Side-chain swaps in a minibinder against MJ1304

Target, the putative toxin MJ1304 from Methanocaldococcus jannaschii: MEDSGFNIKYAKLFIKRAEEDLEVAKVLLKTNHYPDSVYHSQQCVEKAVKAVLILNGIIFRRHVVSGVFRNVIYEMKIEDSWKEKLLNLIPKIESLEEHWVMPRYPEPYFGELWNPLEEYTKEDAEECLKDAENVLEVIKDFLKEKYGLKQI

Starting binder, 84 residues: SELEEFKSLSPKDQRRVKRREARRLERLAAKTPLRGASRRYVSFKLRAFRKNAPSLSAEVFIVQVKLLARMLRIYRQRRRNARQ

In silico complex, binder last:
């Protein structure tokens, strides 16, 4: 029922969308829009991980992907060196997952307000961007080597 | 139950327990390796909770202590996973 060529095409589109999120995050950082930059760094990583899930037959509709990604890595029939490289991304993925909501919305709590515009700094955005770049780069290298996605 | 035990205390003793629990949560947060915006978010939640705890109903207070402790355990678990 599942066509591997279709899933390759689908996963490539997720990588292209992740690349766009990364470029948008760079522009937002340069223009001092730090919570928005962090959000797009998180989106980049979420989509990159989902590309791997797609190629392993999983359509995952949640924003927190690190748990399912860890499970998929353990079950993949790949070299231990690649498993180690992918597992080493988990801390960065988990850290970025905290930012799928926090930068997007003000949040009331007992009469106080969380204001992302005040709370997110240039340093936050720089760290998140660096982590997103690293995760995307490693995943793209993996997909090129193991799934033949040479044009990504 | 923990709620019943708390409600059985005098109003004065309830305020003492509320202050003690708020400080306990702050100490737990200090042991959690948080950075940047995540640290500021946790500080926001704990500061707002500590400031408002004296005026909270017993039911709201107990639920919020449990929710905040759970949040800190989740963040701590993530950081432990990062070190392995």
């Amino acid at each position: 029922m599942e066509d591997s060529g279709f899933n390759i095409k689908y996963a490539k589109l997720f990588i292209k969308r992740a690349e766009e999120d990364l470029e948008v995050a760079k522009v937002l950082l340069k223009t001092n829009h730090y919570p928005d930059s962090v959000y797009h760094s998180q989106q980049c990583v979420e989509k990159a991980v989902k590309a791997v899930l797609i190629l392993n037959g999983i359509i995952f509709r949640r924003h927190v992907v690190s748990g399912v990604f860890r499970n998929v890595i353990y079950e993949m029939k790949i070299e231990d060196s690649w498993k180690e490289k992918l597992l080493n991304l988990i801390p960065k993925i988990e850290s970025l997952e905290e930012h799928w909501v926090m930068p997007r919305y003000p949040e009331p709590y007992f009469g106080e307000l969380w204001n992302p515009l005040e709370e997110y700094t240039k340093e936050d955005a720089e760290e998140c961007l660096k982590d997103a770049e690293n995760v995307l780069e490693v995943i793209k290298d993996f997909l090129k080597e193991k799934y033949g996605l040479k044009q990504i | 139950s923990e709620l019943e035990e708390f409600k059985s205390l005098s109003p004065k003793d309830q305020r003492r327990v509320k202050r003690r629990e708020a400080r306990r949560l702050e100490r737990l947060a200090a042991k959690t390796p948080l950075r940047g915006a995540s640290r500021r978010y946790v500080s926001f939640k704990l500061r707002a909770f500590r400031k408002n705890a004296p005026s909270l109903s017993a039911e709201v207070f107990i639920v919020q202590v449990k929710l905040l402790a759970r949040m800190l355990r989740i963040y701590r678990q993530r950081r432990r996973n990062a070190r392995q």

The site on the target combines acidic helical surfaces (E94, E97, E98, E119, D124, E127) with a stretch of strand and loop where the aromatic Y109, F110 and W114 lie beside E107 and E112. Binder helix 3 lays Y41, F44 and A48 along this stretch, while binder N52, L56, V60 and Q64 gather around target F110. The binder's R35, R40, K45, K51, R78 and R79 form salt bridges with the target's acids.

Each variant's structure and change in binding are computed predictions, not measurements. Every step starts from the baseline, the best design so far, and all swaps are in the binder.

Step 1. Following S38L/Y75H/A82F, the binder is predicted to bind about as strongly as before. On helix 4, F82 reaches beyond alanine's contact with target P91 to R70, I90 and E94. On helix 3, L38 trades serine's hydrogen bond to target E98 for packing. H75 still rests against E98, but binder R79 loses its salt bridge there. The added nonpolar contact may only offset the polar losses. The starting design remains the baseline.

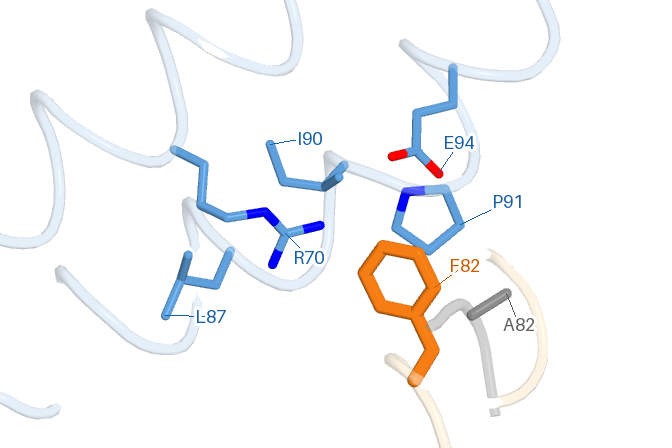
A82F near target R70, I90, P91 and E94, with the old binder laid onto the new pose, the old side chain gray, the new one orange and target residues blue. Only one of the repeated predictions is pictured each time, with dashes for its possible hydrogen bonds; the text counts only contacts that most of the models share.

Step 2. Introduce E2A/R35T/S38G and the result is a decline in predicted binding. Loop residue 35 gives up its salt bridge to target E127, and G38 has no hydroxyl to offer target E98. Position 2, on helix 1, makes no lasting target contact in either form. Either lost interaction could matter, as could glycine's tendency to loosen a helix. The swaps are dropped.

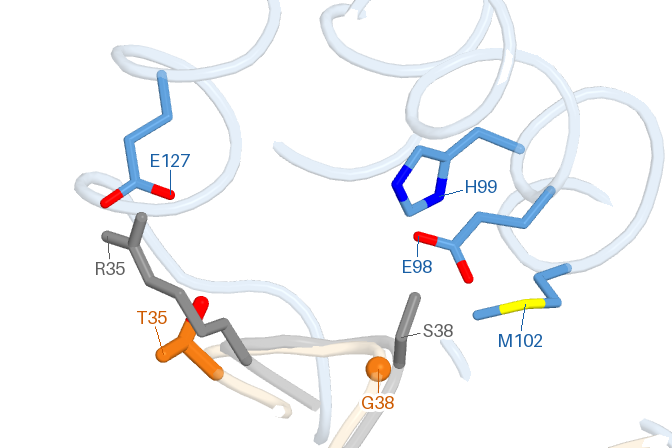
S38G and R35T, with target E98, H99, M102 and E127.

Step 3. The F6L mutant classifies as slightly affinity-enhancing in the prediction. Neither side chain at this helix 1 position engages the target steadily. Elsewhere, binder Y75 gains a hydrogen bond to target E98 as binder R79 loses its salt bridge to it, an exchange that does not clearly explain the gain. F6L enters the baseline.

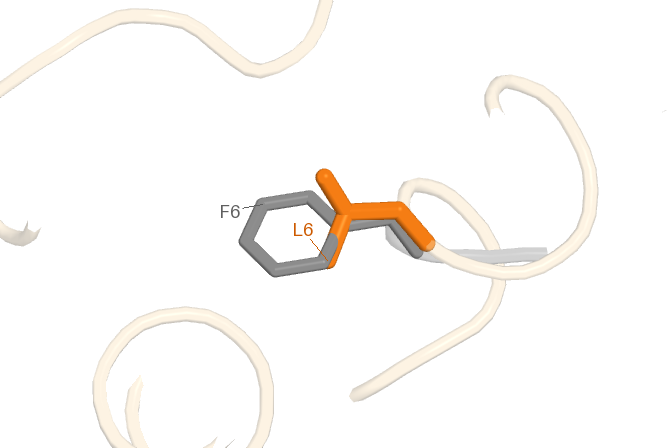
F6L, with no target residue close enough to be drawn.

Step 4. Predicted affinity following R40M/F49W/L56F, with the baseline as reference, decreases sharply. On helix 3, R40 pairs with target D124 and donates a hydrogen bond to the E119 backbone; methionine lies against target W114, E119, Y120 and D124 but can do neither. W49 loses phenylalanine's contact with target F110, although loop residue F56 keeps its own. The binder shifts, taking its A37 away from target Y120 and D124 and breaking the hydrogen bond from its Y41 to target E107. Losing the charged anchor is a plausible cause, but the larger rings may contribute. None of the swaps is kept.

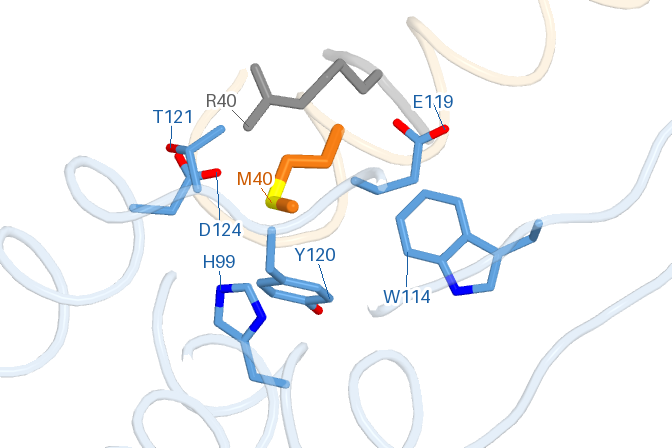
R40M, with target W114, E119, Y120 and D124.

Step 5. Following L56I, the binder is expected to hold the target about as strongly as before. Isoleucine sits against target F110 just as leucine does, suggesting that this loop position accepts either branching pattern. Binder R40 and R79 gain salt bridges to target E119 and E98 respectively, while binder Y75 loses its hydrogen bond to E98. The baseline is unchanged.

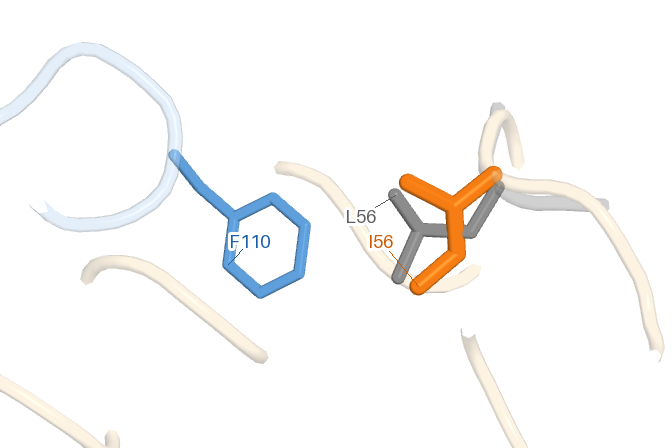
L56I beside target F110.

Step 6. Introduce Y41W/N52Y/R78K and modelled binding declines. On helix 3, W41 still covers target M102, E107 and W114 but lacks tyrosine's hydrogen bond to E107, and the salt bridge from binder K45 to E107 also goes. Y52 spreads over target F110, G111 and E112 while giving up asparagine's bond to the F110 backbone. On helix 4, K78 stays against target E94 without arginine's backbone hydrogen bond. Bigger rings seem not to repay these polar losses, though no single swap can be blamed. The baseline stands.

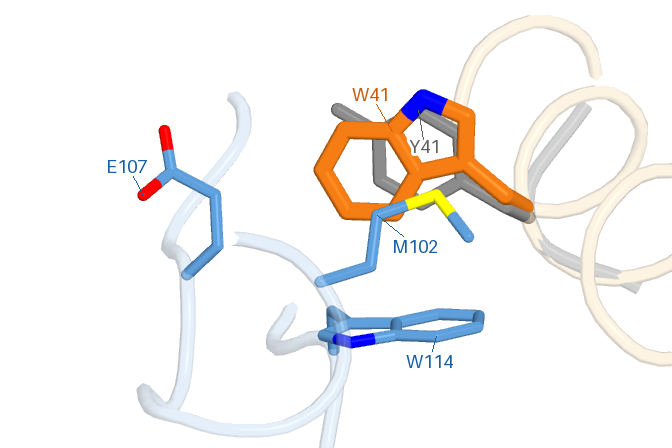
Y41W, with target M102, E107 and W114.

Step 7. The F49L mutant is predicted to be affinity-reducing. F49, on helix 3, rests against target F110, whereas the smaller leucine only grazes Y109 and F110. Binder Y75 also loses its hydrogen bond to target E98. With its present neighbours, leucine appears to cover the F110 ring less well. The baseline keeps F49.

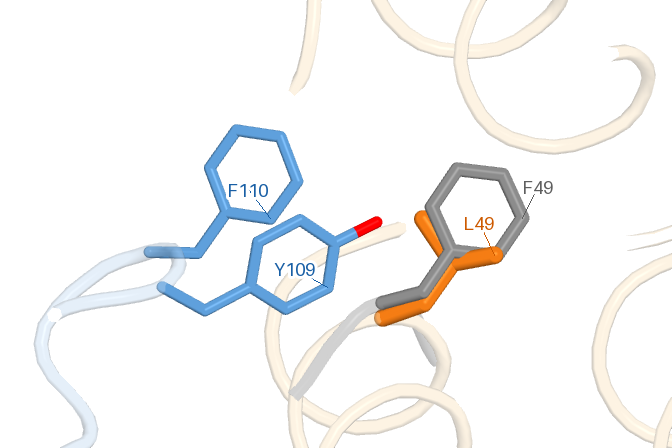
F49L, with target Y109 and F110.

Step 8. Computed affinity following K18M/S38V/L56I increases slightly over the baseline. M18, on helix 2, has no stable target contact, like the lysine before it. V38 loses serine's hydrogen bond to target E98 and just brushes E98 and H99, while I56 stays on target F110. At E98, the salt bridge from binder R79 returns and the hydrogen bond from binder Y75 goes. L56I alone is neutral in step 5, so the gain may come from the other swaps or the combination; the contacts do not settle it. All three are carried forward.

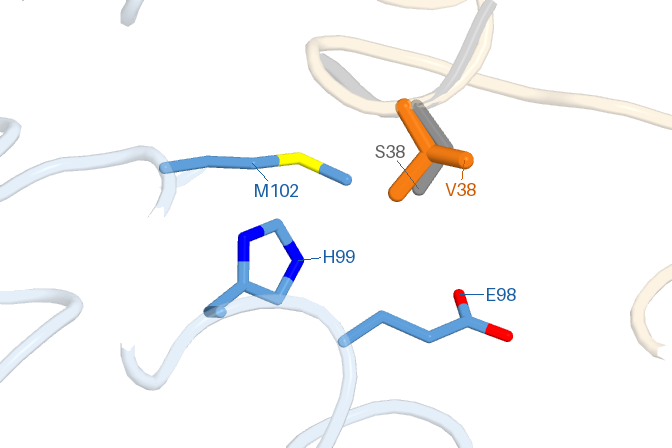
S38V, with target E98, H99 and M102.

Step 9. Following F44Y, predicted binding is about as strong as before. This helix 3 ring keeps its place against target Y109, E112, L113 and W114, and the new hydroxyl finds hydrogen bonds to the target backbone at E107, Y109, E112 and W114. These may only repay the cost of taking a hydroxyl out of water. F44 stays.

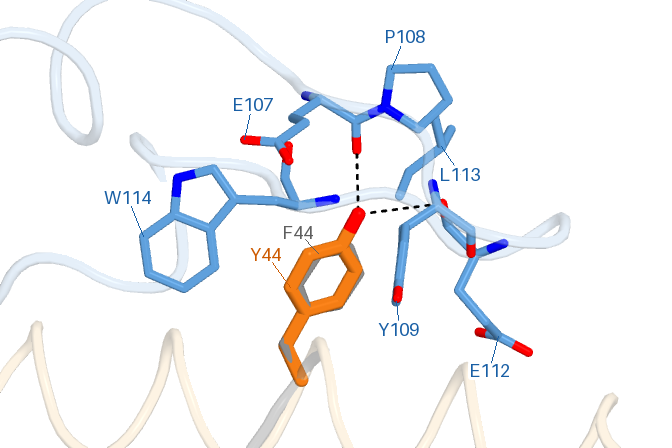
F44Y, with target E107, Y109, E112, L113 and W114.

Step 10. Introduce R35S/G36R/Y75F and what comes out is a large decline in predicted binding. S35 loses the salt bridge to target E127, while its loop neighbour R36 pairs with both D124 and E127. F75 remains against target E98. Binder A37, however, loses its packing on target Y120 and its backbone hydrogen bond to D124, as in step 4. Moving the charge along the loop may disturb a backbone shape that glycine allows, although the swaps are not tested separately. All are discarded.

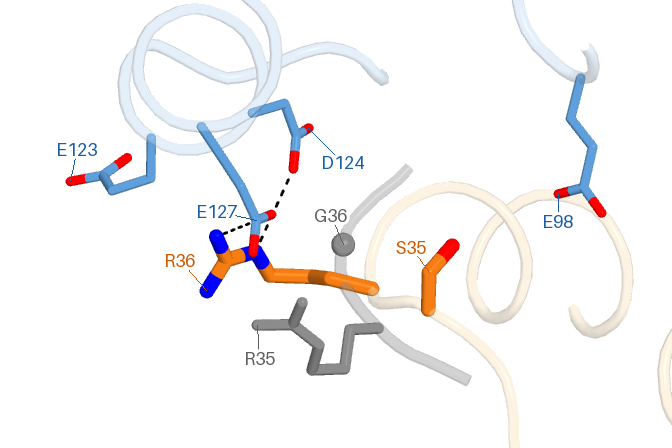
G36R and R35S, with target E98, E123, D124 and E127.

Step 11. The V38S/K45Q/N52H/Y75F mutant is computed to be strongly affinity-reducing. On helix 3, Q45 still lies against target Y109 but, being neutral, cannot keep lysine's salt bridge to E107. The other changes look mild: S38 regains its hydrogen bond to target E98, F75 still meets E98, and H52 preserves the contacts with target F110 while adding a hydrogen bond to E112. The missing charge at 45 is the most visible suspect, though it is not isolated. The baseline holds.

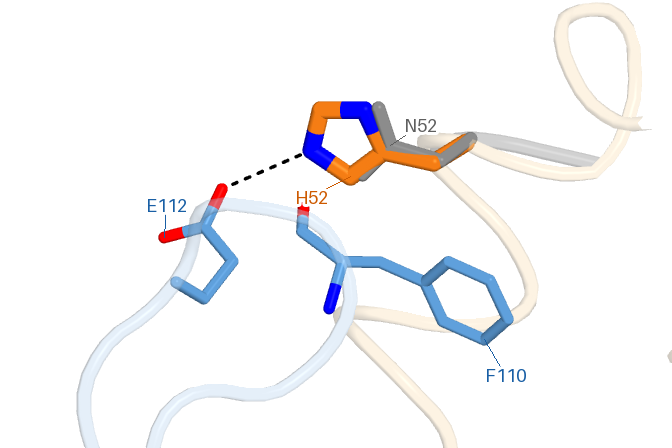
N52H, with target F110 and E112.

Step 12. Relative to the baseline, expected affinity following A48Y/I56L/R78K decreases. On helix 3, A48 fits against target Y109 and E112, but tyrosine keeps only E112. Nearby, binder K51 loses its salt bridge to E112, binder N52 its bond to the target F110 backbone, and binder V60 its contact with F110. L56 still meets F110, and K78 pairs with target E98 but no longer E97. The cluster of losses suggests that a large ring at 48 crowds this patch. The swaps are left behind.

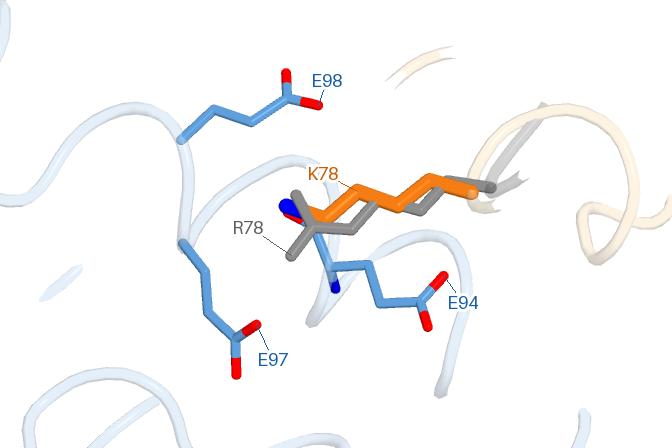
R78K, with target E94, E97 and E98.

Step 13. Following S8R/F49L/N52A/Y75M, the binder is predicted to bind more strongly. L49 and A52 both lie against target F110, although alanine gives up asparagine's backbone hydrogen bond. M75 takes over tyrosine's packing on target E98, and position 8 on helix 1 remains without a lasting target contact. F49L alone is unfavorable in step 7, so either its effect depends on context or the other swaps outweigh it. Perhaps the small, helix-favoring alanine lets leucine settle against F110, but the contacts single out no cause. All four swaps join the baseline.

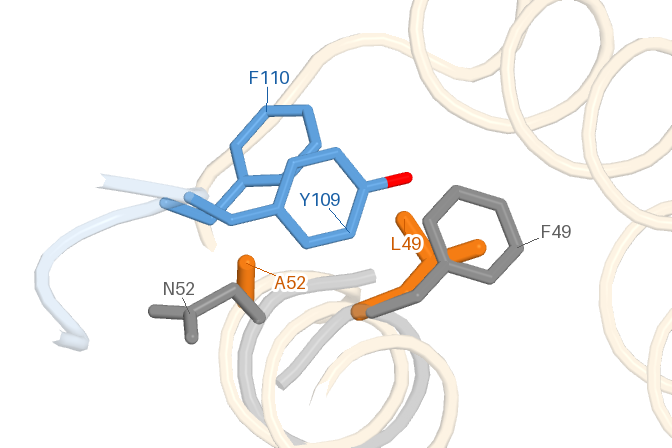
F49L and N52A, with target Y109 and F110.

Step 14. Introduce K45Q/A48V/Q64M/A69R and predicted binding declines steeply. The binder cannot be placed reliably on the target, so only the old contacts offer clues. K45, A48 and helix 4's Q64 all touch target Y109, with K45 also pairing with E107 and Q64 hydrogen bonding to Y109 and resting on F110. A69, also on helix 4, has no steady partner on the target. Removing a charge and a hydrogen bond while adding bulk around Y109 may undo this patch. The swaps are not kept.

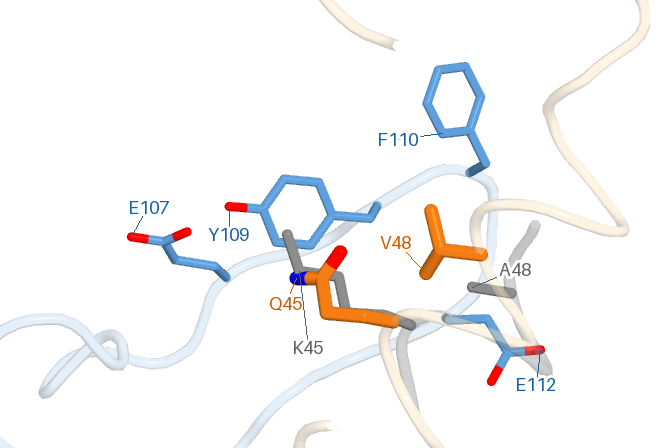
A48V and K45Q, with target E107, Y109, F110 and E112.

The best design overall is the one from step 13, which carries F6L/S8R/K18M/S38V/F49L/N52A/L56I/Y75M. It is predicted to bind far better than the start, and its interface is modelled with confidence.

Final binder: SELEELKRLSPKDQRRVMRREARRLERLAAKTPLRGAVRRYVSFKLRALRKAAPSISAEVFIVQVKLLARMLRIMRQRRRNARQ

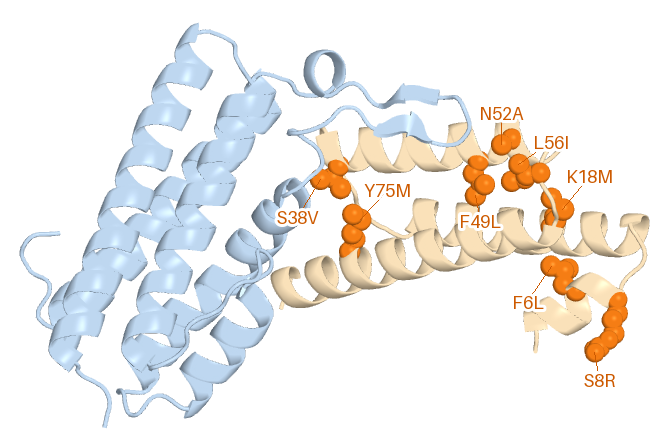
The whole final complex, with the target pale blue, the binder pale orange and the side chains that differ from the start as orange spheres.

Against this target, the predictions favor close packing on the aromatic patch, bordered by positive charges. Binder Y41 supplies a ring for target M102 and W114 and a hydrogen bond to E107, while position 44 accepts phenylalanine or tyrosine. A small A48 and a polar Q64 suit target Y109. Target F110 is best served by the compact nonpolar set of binder L49, A52, I56 and V60, with leucine at 49 favored only in combination. Around this core, the favored binder keeps R35 paired with target E127, R40 with E119 and D124, K45 with E107, K51 with E112, and R78 and R79 with E98. It also keeps A37 seated against target Y120 and D124.

The predictions disfavor designs that remove the charge at binder positions 35, 40 or 45, replace G36 with arginine, enlarge A48, put tryptophan at 41 or 49, or put a ring at 52. Y75F and R78K likewise appear only in designs predicted to be weaker. All of these cautions come from combined swaps, so each is tentative. Extra contacts alone, as with A82F or F44Y, need not improve predicted binding.